# Reshaping a nanobody against a DUF2846 domain-containing protein

The target is a DUF2846 domain-containing protein from Gammaproteobacteria.

Target sequence: MTPKHYSLILALTGLISSCALPPIPSPTDNTAIIKLYAQPGRSLMADKLDYNWVNDGRYFEVTEGEHRLSLIFQYDATETTGLFSNNSSNITCIITLNAHFEPNKIYTLEARPLINRSQLLLTHNNQTKVLDSSQVNSNCMPY

Starting nanobody: QVQLQESGGGLVQPGGSLRLSCAASGTIFKLIYMGWYRQAPGKERELVASIFFFRPPDYAESVEGRFTISRDNVKNTLYLQMNSLKPEDTAMYYCRDRFGGSWGQGTQVTVSS

Predicted starting complex, target first:
């Protein structure tokens, strides 16, 4: 039998109001979902889809066809450039991707830093490829 | 953890102006990508202006040319200058780090003759 501590547990649970994020939508016959990933300590978020702000930075939801995705990628350059600097250098990149997407699919985009730019890896059906530089533009700046 | 406090709202006539302030406590790193949002009664919150440190500010079409977002890194403060206000600008206004975070209490703007 479970312990009879409901009076204390109910008081504590009544003080915590959860505002959980909704689940990321599933793809449909008309849409694809593009999930975003960055290694721990880094951040990748959706910025704009076809020049319009997105409401949820965790993913893109796109129709079939060509789309322009804008992303913001943050990472700590201290891990990649040098250990003797007293200044922690967080790098922020705007990354744009032009790509064709098919409906009923889940894609994952991962960003990784390069010198003065970023690369994107696209995963679909457990196959990962590095996206070509002709599809991807990045502009990185310390902040 | 960054804390944000909105202020500067009030009651104003159509065509009037208000300047909203968003005071931040914490590191300046948290002000890299900031936005002003608004929520009218019965509607979802919408982003009306955003500022990202190495590109021009962006605005919703409904406020472009009338609203100006800016920041003061010395004071750790984000601003929204609202000119030529219209009744449809009536809403609770919030500032927020676009990378996420909790919503503050907001500041009410009411445009009414």
């Amino acid at each position: 039998m479970t312990p009879k501590h409901y009076s204390l547990i109910l008081a504590l649970t009544g003080l915590i109001s959860s505002c959980a994020l909704p689940p990321i939508p599933s793809p449909t016959d008309n849409t694809a979902i593009i999930k975003l990933y960055a290694q721990p300590g880094r951040s990748l978020m959706a910025d704009k889809l076809d020049y319009n702000w997105v409401n949820d930075g965790r993913y893109f939801e796109v129709t079939e066809g060509e789309h322009r995705l804008s992303l913001i990628f943050q990472y700590d350059a201290t891990e990649t450039t040098g250990l003797f600097s007293n200044n922690s250098s967080n790098i922020t990149c705007i990354i744009t991707l032009n790509a064709h997407f098919e409906p009923n699919k889940i894609y994952t985009l991962e960003a990784r830093p390069l010198i003065n730019r970023s690369q994107l890896l696209l995963t679909h059906n457990n196959q990962t490829k590095v996206l070509d530089s002709s599809q991807v533009n990045s502009n990185c700046m310390p902040y | 953890q960054v804390q944000l406090q909105e202020s500067g709202g009030g009651l104003v006539q159509p065509g009037g102006s208000l300047r909203l302030s968003c005071a931040a406590s914490g590191t300046i790193f948290k002000l890299i990508y900031m936005g002003w949002y608004r929520q009218a009664p019965g509607k979802e919150r919408e982003l009306v202006a955003s500022i990202f440190f190495f590109r021009p500010p962006d605005y919703a079409e409904s406020v472009e040319g009338r609203f100006t977002i800016s920041r003061d890194n010395v004071k750790n403060t984000l601003y929204l200058q609202m000119n030529s206000l219209k009744p449809e600008d009536t809403a609770m206004y919030y500032c927020r780090d676009r990378f996420g975070g909790s919503w503050g209490q907001g500041t009410q703007v009411t445009v009414s003759s």

The site lies mostly on target strands, where nonpolar M45, I72, I94 and M141 are joined by polar T92 and charged D47 and K48. Loops contribute the aromatics W53 and Y143. Nanobody numbering is sequential along the chain.

All structures and binding outcomes here are computed, not measured. Each variant is compared with the parent, the best design up to that point.

## F54→N

What is modeled here is F54→N, and it appears to impair binding. In the parent, this CDR2 ring rests on target T92, I94 and M141; the variant cannot be docked with confidence. A small amide is probably a poor cover for that largely nonpolar patch.

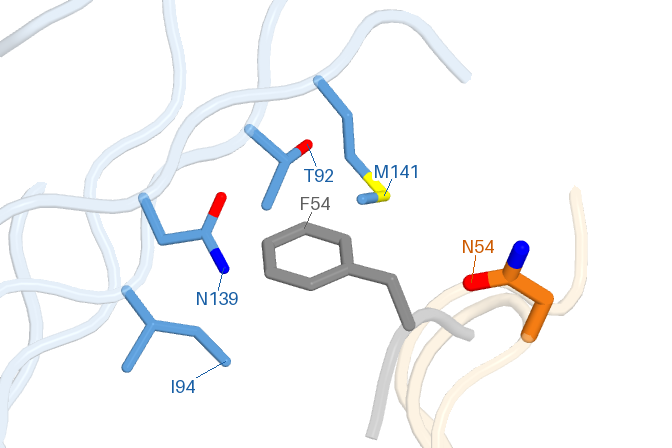
F54→N beside target T92, I94, N139 and M141, with the old side chain gray, the new one orange and target residues blue, as in all close-ups. Each close-up shows one of several predicted models, with close polar atoms joined by dashes; the text goes by what most predictions agree on, which may be fewer bonds.

## D58→M/R98→Q

The binder receives D58→M/R98→Q, and the predicted outcome is a decline. D58 in CDR2 forms a salt bridge with target K48 and leans on W53, while R98 in CDR3 only grazes the target. No reliable complex emerges. Losing the salt bridge is a plausible cause, but either substitution could be responsible.

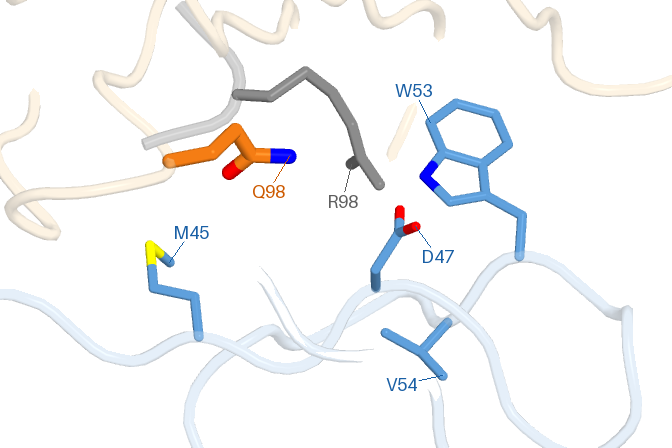
R98→Q with target M45, D47, W53 and V54.

## F29→Y

The F29→Y variant's predicted grip is looser than the parent's. F29 in CDR1 lies against target N90, and with tyrosine the binder's placement becomes uncertain. That lone contact does not explain why a hydroxyl should hurt.

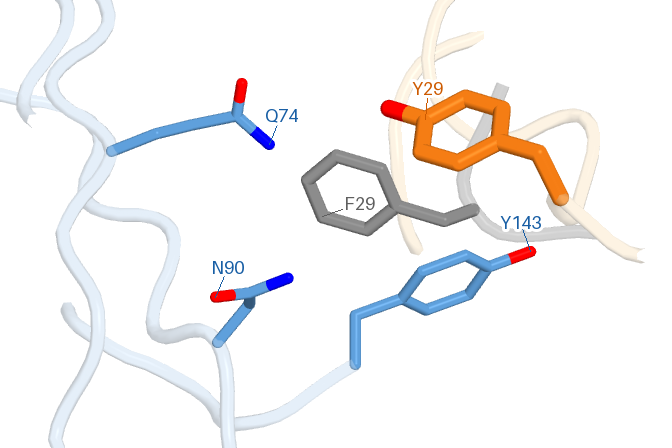
F29→Y overlaid on the parent complex, near target Q74, N90 and Y143.

## Y59→F

In the presence of Y59→F, modeled binding appears essentially unaffected. Either ring at this CDR2 position just brushes target W53, so the hydroxyl seems dispensable. Binder F29 also loses its contact with target N90. The parent stays.

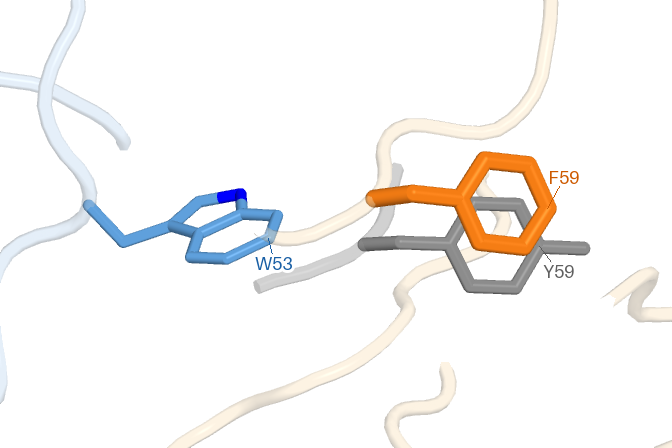
Y59→F next to target W53.

## F99→Y

Modeling F99→Y suggests that it impairs binding. The parent's CDR3 phenylalanine sits against target M45, I72 and Q74, whereas the variant finds no dependable position. The hydroxyl may crowd this spot or be buried without a partner.

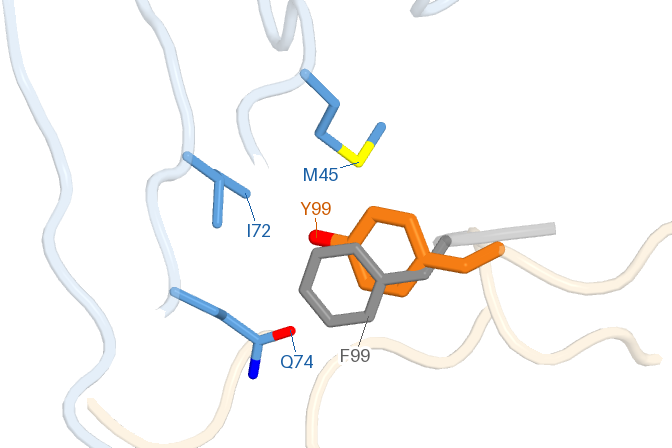
F99→Y overlaid on the parent complex, with target M45, I72 and Q74.

## F52→H/R98→D

The next change is F52→H/R98→D, and the computed result is a decline. Binder F52 in CDR2 covers target I72, T92 and I94, and R98 lies near target D47. The variant's docking is unresolved. A polar ring on the isoleucines and an acid near D47 both look unfavorable, but their effects cannot be separated.

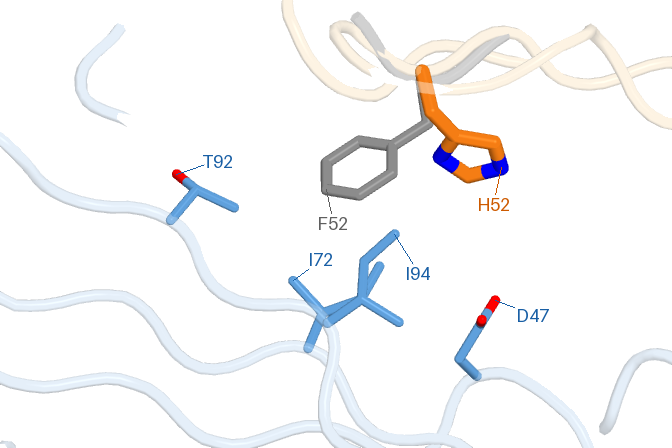
F52→H overlaid on the parent complex, with target D47, I72, T92 and I94.

## Y33→S

The Y33→S variant is expected to hold the target more loosely. This CDR1 tyrosine hydrogen-bonds to target D47 while touching I72. Serine keeps a hydroxyl but probably lacks the reach for either job, and no convincing complex results.

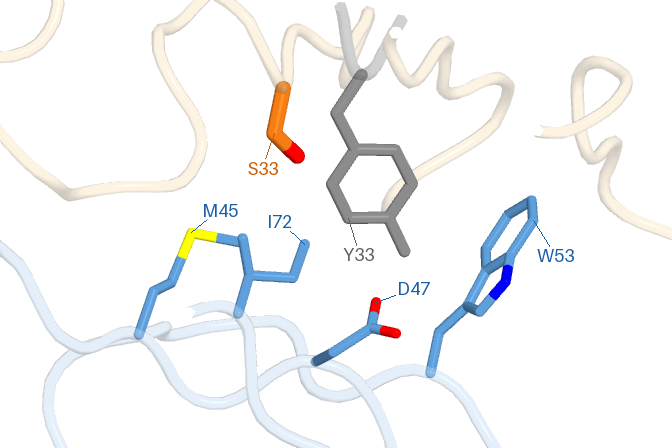
Y33→S among target M45, D47, W53 and I72.

## R98→K

With R98→K, predicted binding is diminished, and the binder has no well-defined placement. The parent's arginine only skims target M45, D47, W53 and V54, so its contacts offer little explanation. Since lysine keeps the charge, the shape or hydrogen bonding of the guanidinium group may matter.

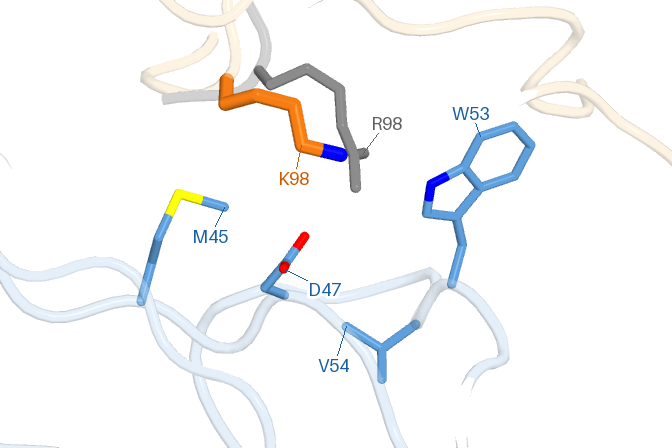
R98→K overlaid on the parent complex, with target M45, D47, W53 and V54.

## R55→A

In the model, R55→A appears to enhance binding. R55 in CDR2 forms a salt bridge with target D47 but also sits close to the like-charged K48; alanine merely grazes target I94. Binder R98 now pairs with D47, and binder F53 reaches target P142, although F29 leaves target N90. The likely benefit is relief from repulsion while D47 keeps a partner. This variant becomes the parent.

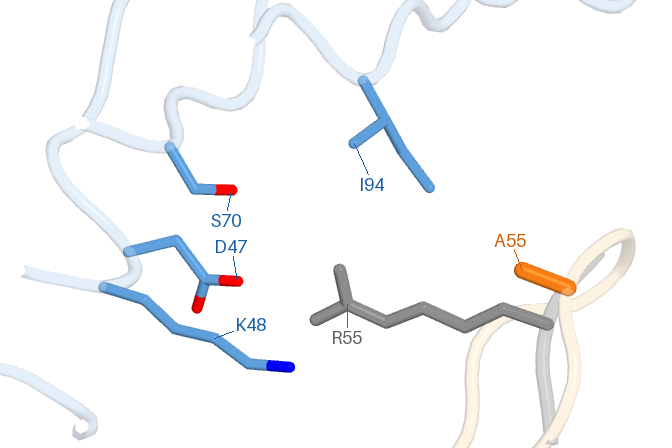
R55→A with target D47, K48, S70 and I94.

## L31→F/G101→R

Introducing L31→F/G101→R brings a predicted improvement. Position 31 in CDR1 keeps its backbone hydrogen bond to target Y143, and R101 in CDR3 lightly touches target L21, where glycine made no lasting contact. Binder R98 gains hydrogen bonds to the backbone of target D47 and V54, while F99 trades target Q74 for A46. CDR3 may be better seated, though neither substitution can be credited alone. Both are carried forward.

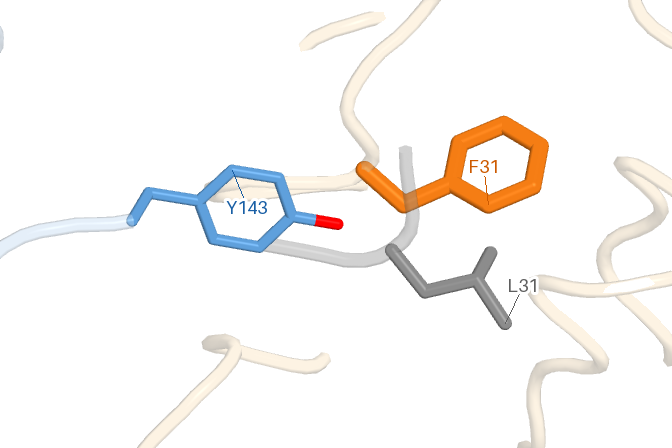
L31→F beside target Y143.

## I32→M

The I32→M variant's computed grip is far looser. In the parent, this CDR1 isoleucine fits against target T92 and Y143; with methionine, no trustworthy arrangement is found. Both are hydrophobic, so the compact, branched shape is probably what counts.

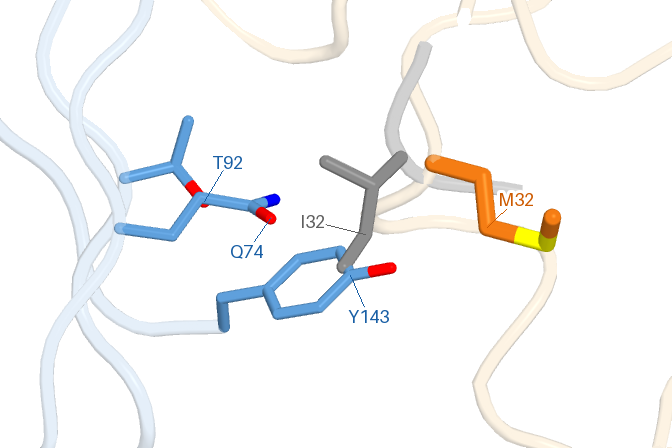
I32→M with target Q74, T92 and Y143.

## I32→Y/F54→Y

With I32→Y/F54→Y present, modeled binding is sharply diminished. The parent's I32 meets target T92 and Y143, and its F54 meets target I94, N139 and M141. The variant cannot be placed reliably. Bulk at 32 or a hydroxyl at 54 could be to blame.

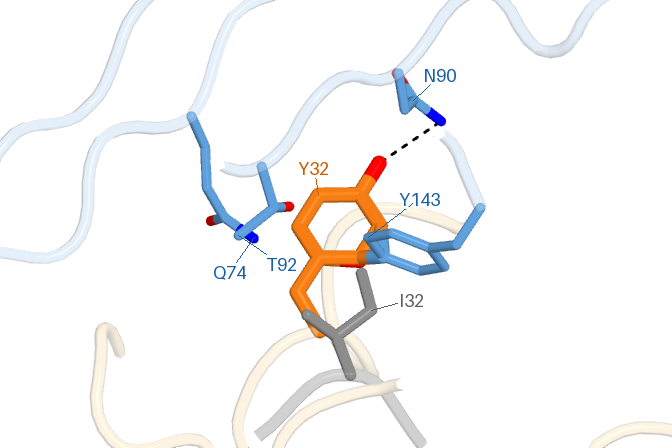
I32→Y with target Q74, N90, T92 and Y143.

## F52→I

Here the model is of F52→I, which appears to enhance binding greatly. Isoleucine keeps the ring's contacts with target I72 and I94 but gives up T92. Binder S50 gains a hydrogen bond to target W53, while F31 loses its backbone bond to target Y143. A smaller, still nonpolar side chain may let CDR2 settle more comfortably. This is the new parent.

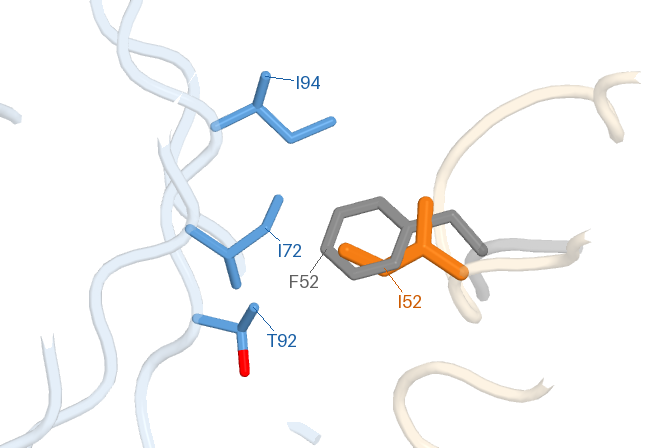
F52→I with target I72, T92 and I94.

## D58→S/F99→W

The binder is changed by D58→S/F99→W, and predicted binding declines. Serine stays against target W53 but reduces the salt bridge with K48 to a hydrogen bond. Where F99 touches target M45, A46, D47, G57 and I72, tryptophan keeps only M45, suggesting that it is too large. Binder R98 also loses its bond to the backbone of target D47. Either substitution could account for the decline.

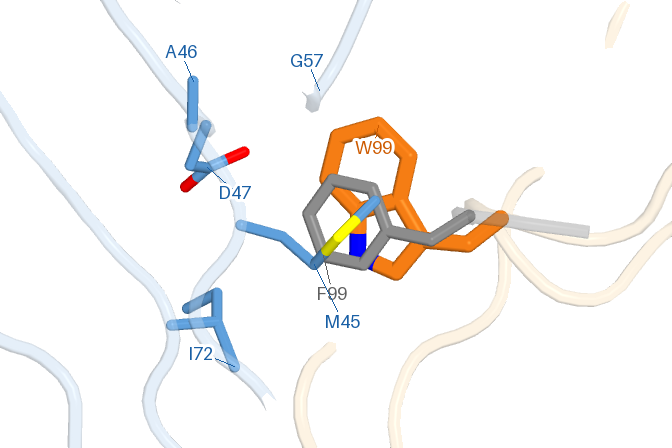
F99→W with target M45, A46, D47, G57 and I72.

## K30→D/F31→V

The K30→D/F31→V variant's modeled hold is much looser. In the parent's CDR1, K30 lies against target Y143 and F31 grazes it; neither replacement maintains any target contact. The binder shifts, bringing its Y33 and Y37 onto target W53. Its I32 leaves target T92, Y33 leaves target I72, and S50 loses its hydrogen bond. Together, the two original residues may help hold CDR1 in register.

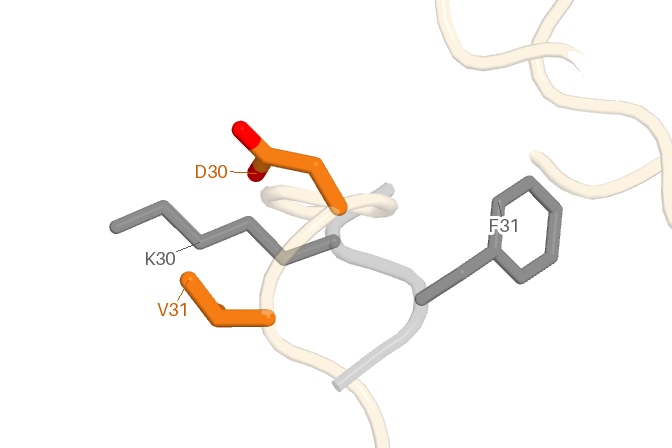
K30→D/F31→V, with the parent binder overlaid on the variant's position.

## F54→M

Given F54→M, computed binding appears diminished. Methionine keeps the ring's contacts with target T92, I94, N139 and M141 and adds C140. Binder Y33 and F99 gain neighbors too, but Y33 no longer rests against target D47, I32 leaves target T92, and S50 loses its bond to target W53. A flexible chain probably braces the interface less well than a flat ring, despite the added contacts.

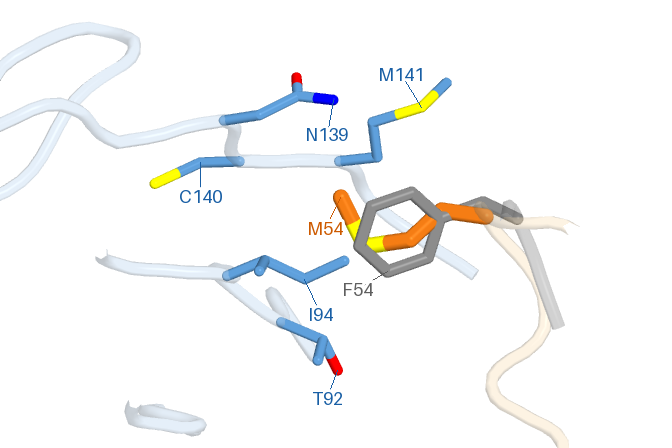
F54→M with target T92, I94, N139, C140 and M141.

## The resulting design

The best design carries L31→F/F52→I/R55→A/G101→R. It is predicted to bind far better than the starting nanobody, with a confidently modeled interface.

Final sequence: QVQLQESGGGLVQPGGSLRLSCAASGTIFKFIYMGWYRQAPGKERELVASIIFFAPPDYAESVEGRFTISRDNVKNTLYLQMNSLKPEDTAMYYCRDRFGRSWGQGTQVTVSS

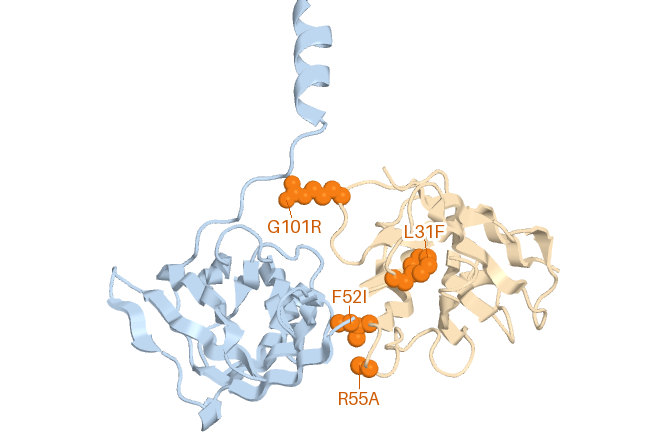
The whole final complex, with the target pale blue, the binder pale orange and side chains that differ from the start as orange spheres.

## What this target wants from a binder

The predictions favor closely fitted nonpolar side chains. Binder I52 meets target I72 and I94, binder F53 and F54 cover the surface around target T92 and M141, and binder F99 spans target M45 to I72. Target Y143 is met by binder K30, a branched I32 and F53, and target W53 by binder L47, S50 and D58.

The favored polar arrangement has binder Y33 and R98 engaging target D47, an acid at binder 58 facing target K48, and a small, neutral residue at 55.

The models argue against positive charge beside target K48, polar replacements on the nonpolar patches, and shortening binder Y33. Even conservative swaps fare poorly in the predictions: methionine at binder 32 or 54, lysine at 98, and tyrosine at 29 or 99. Fit appears to matter more than size or the number of contacts.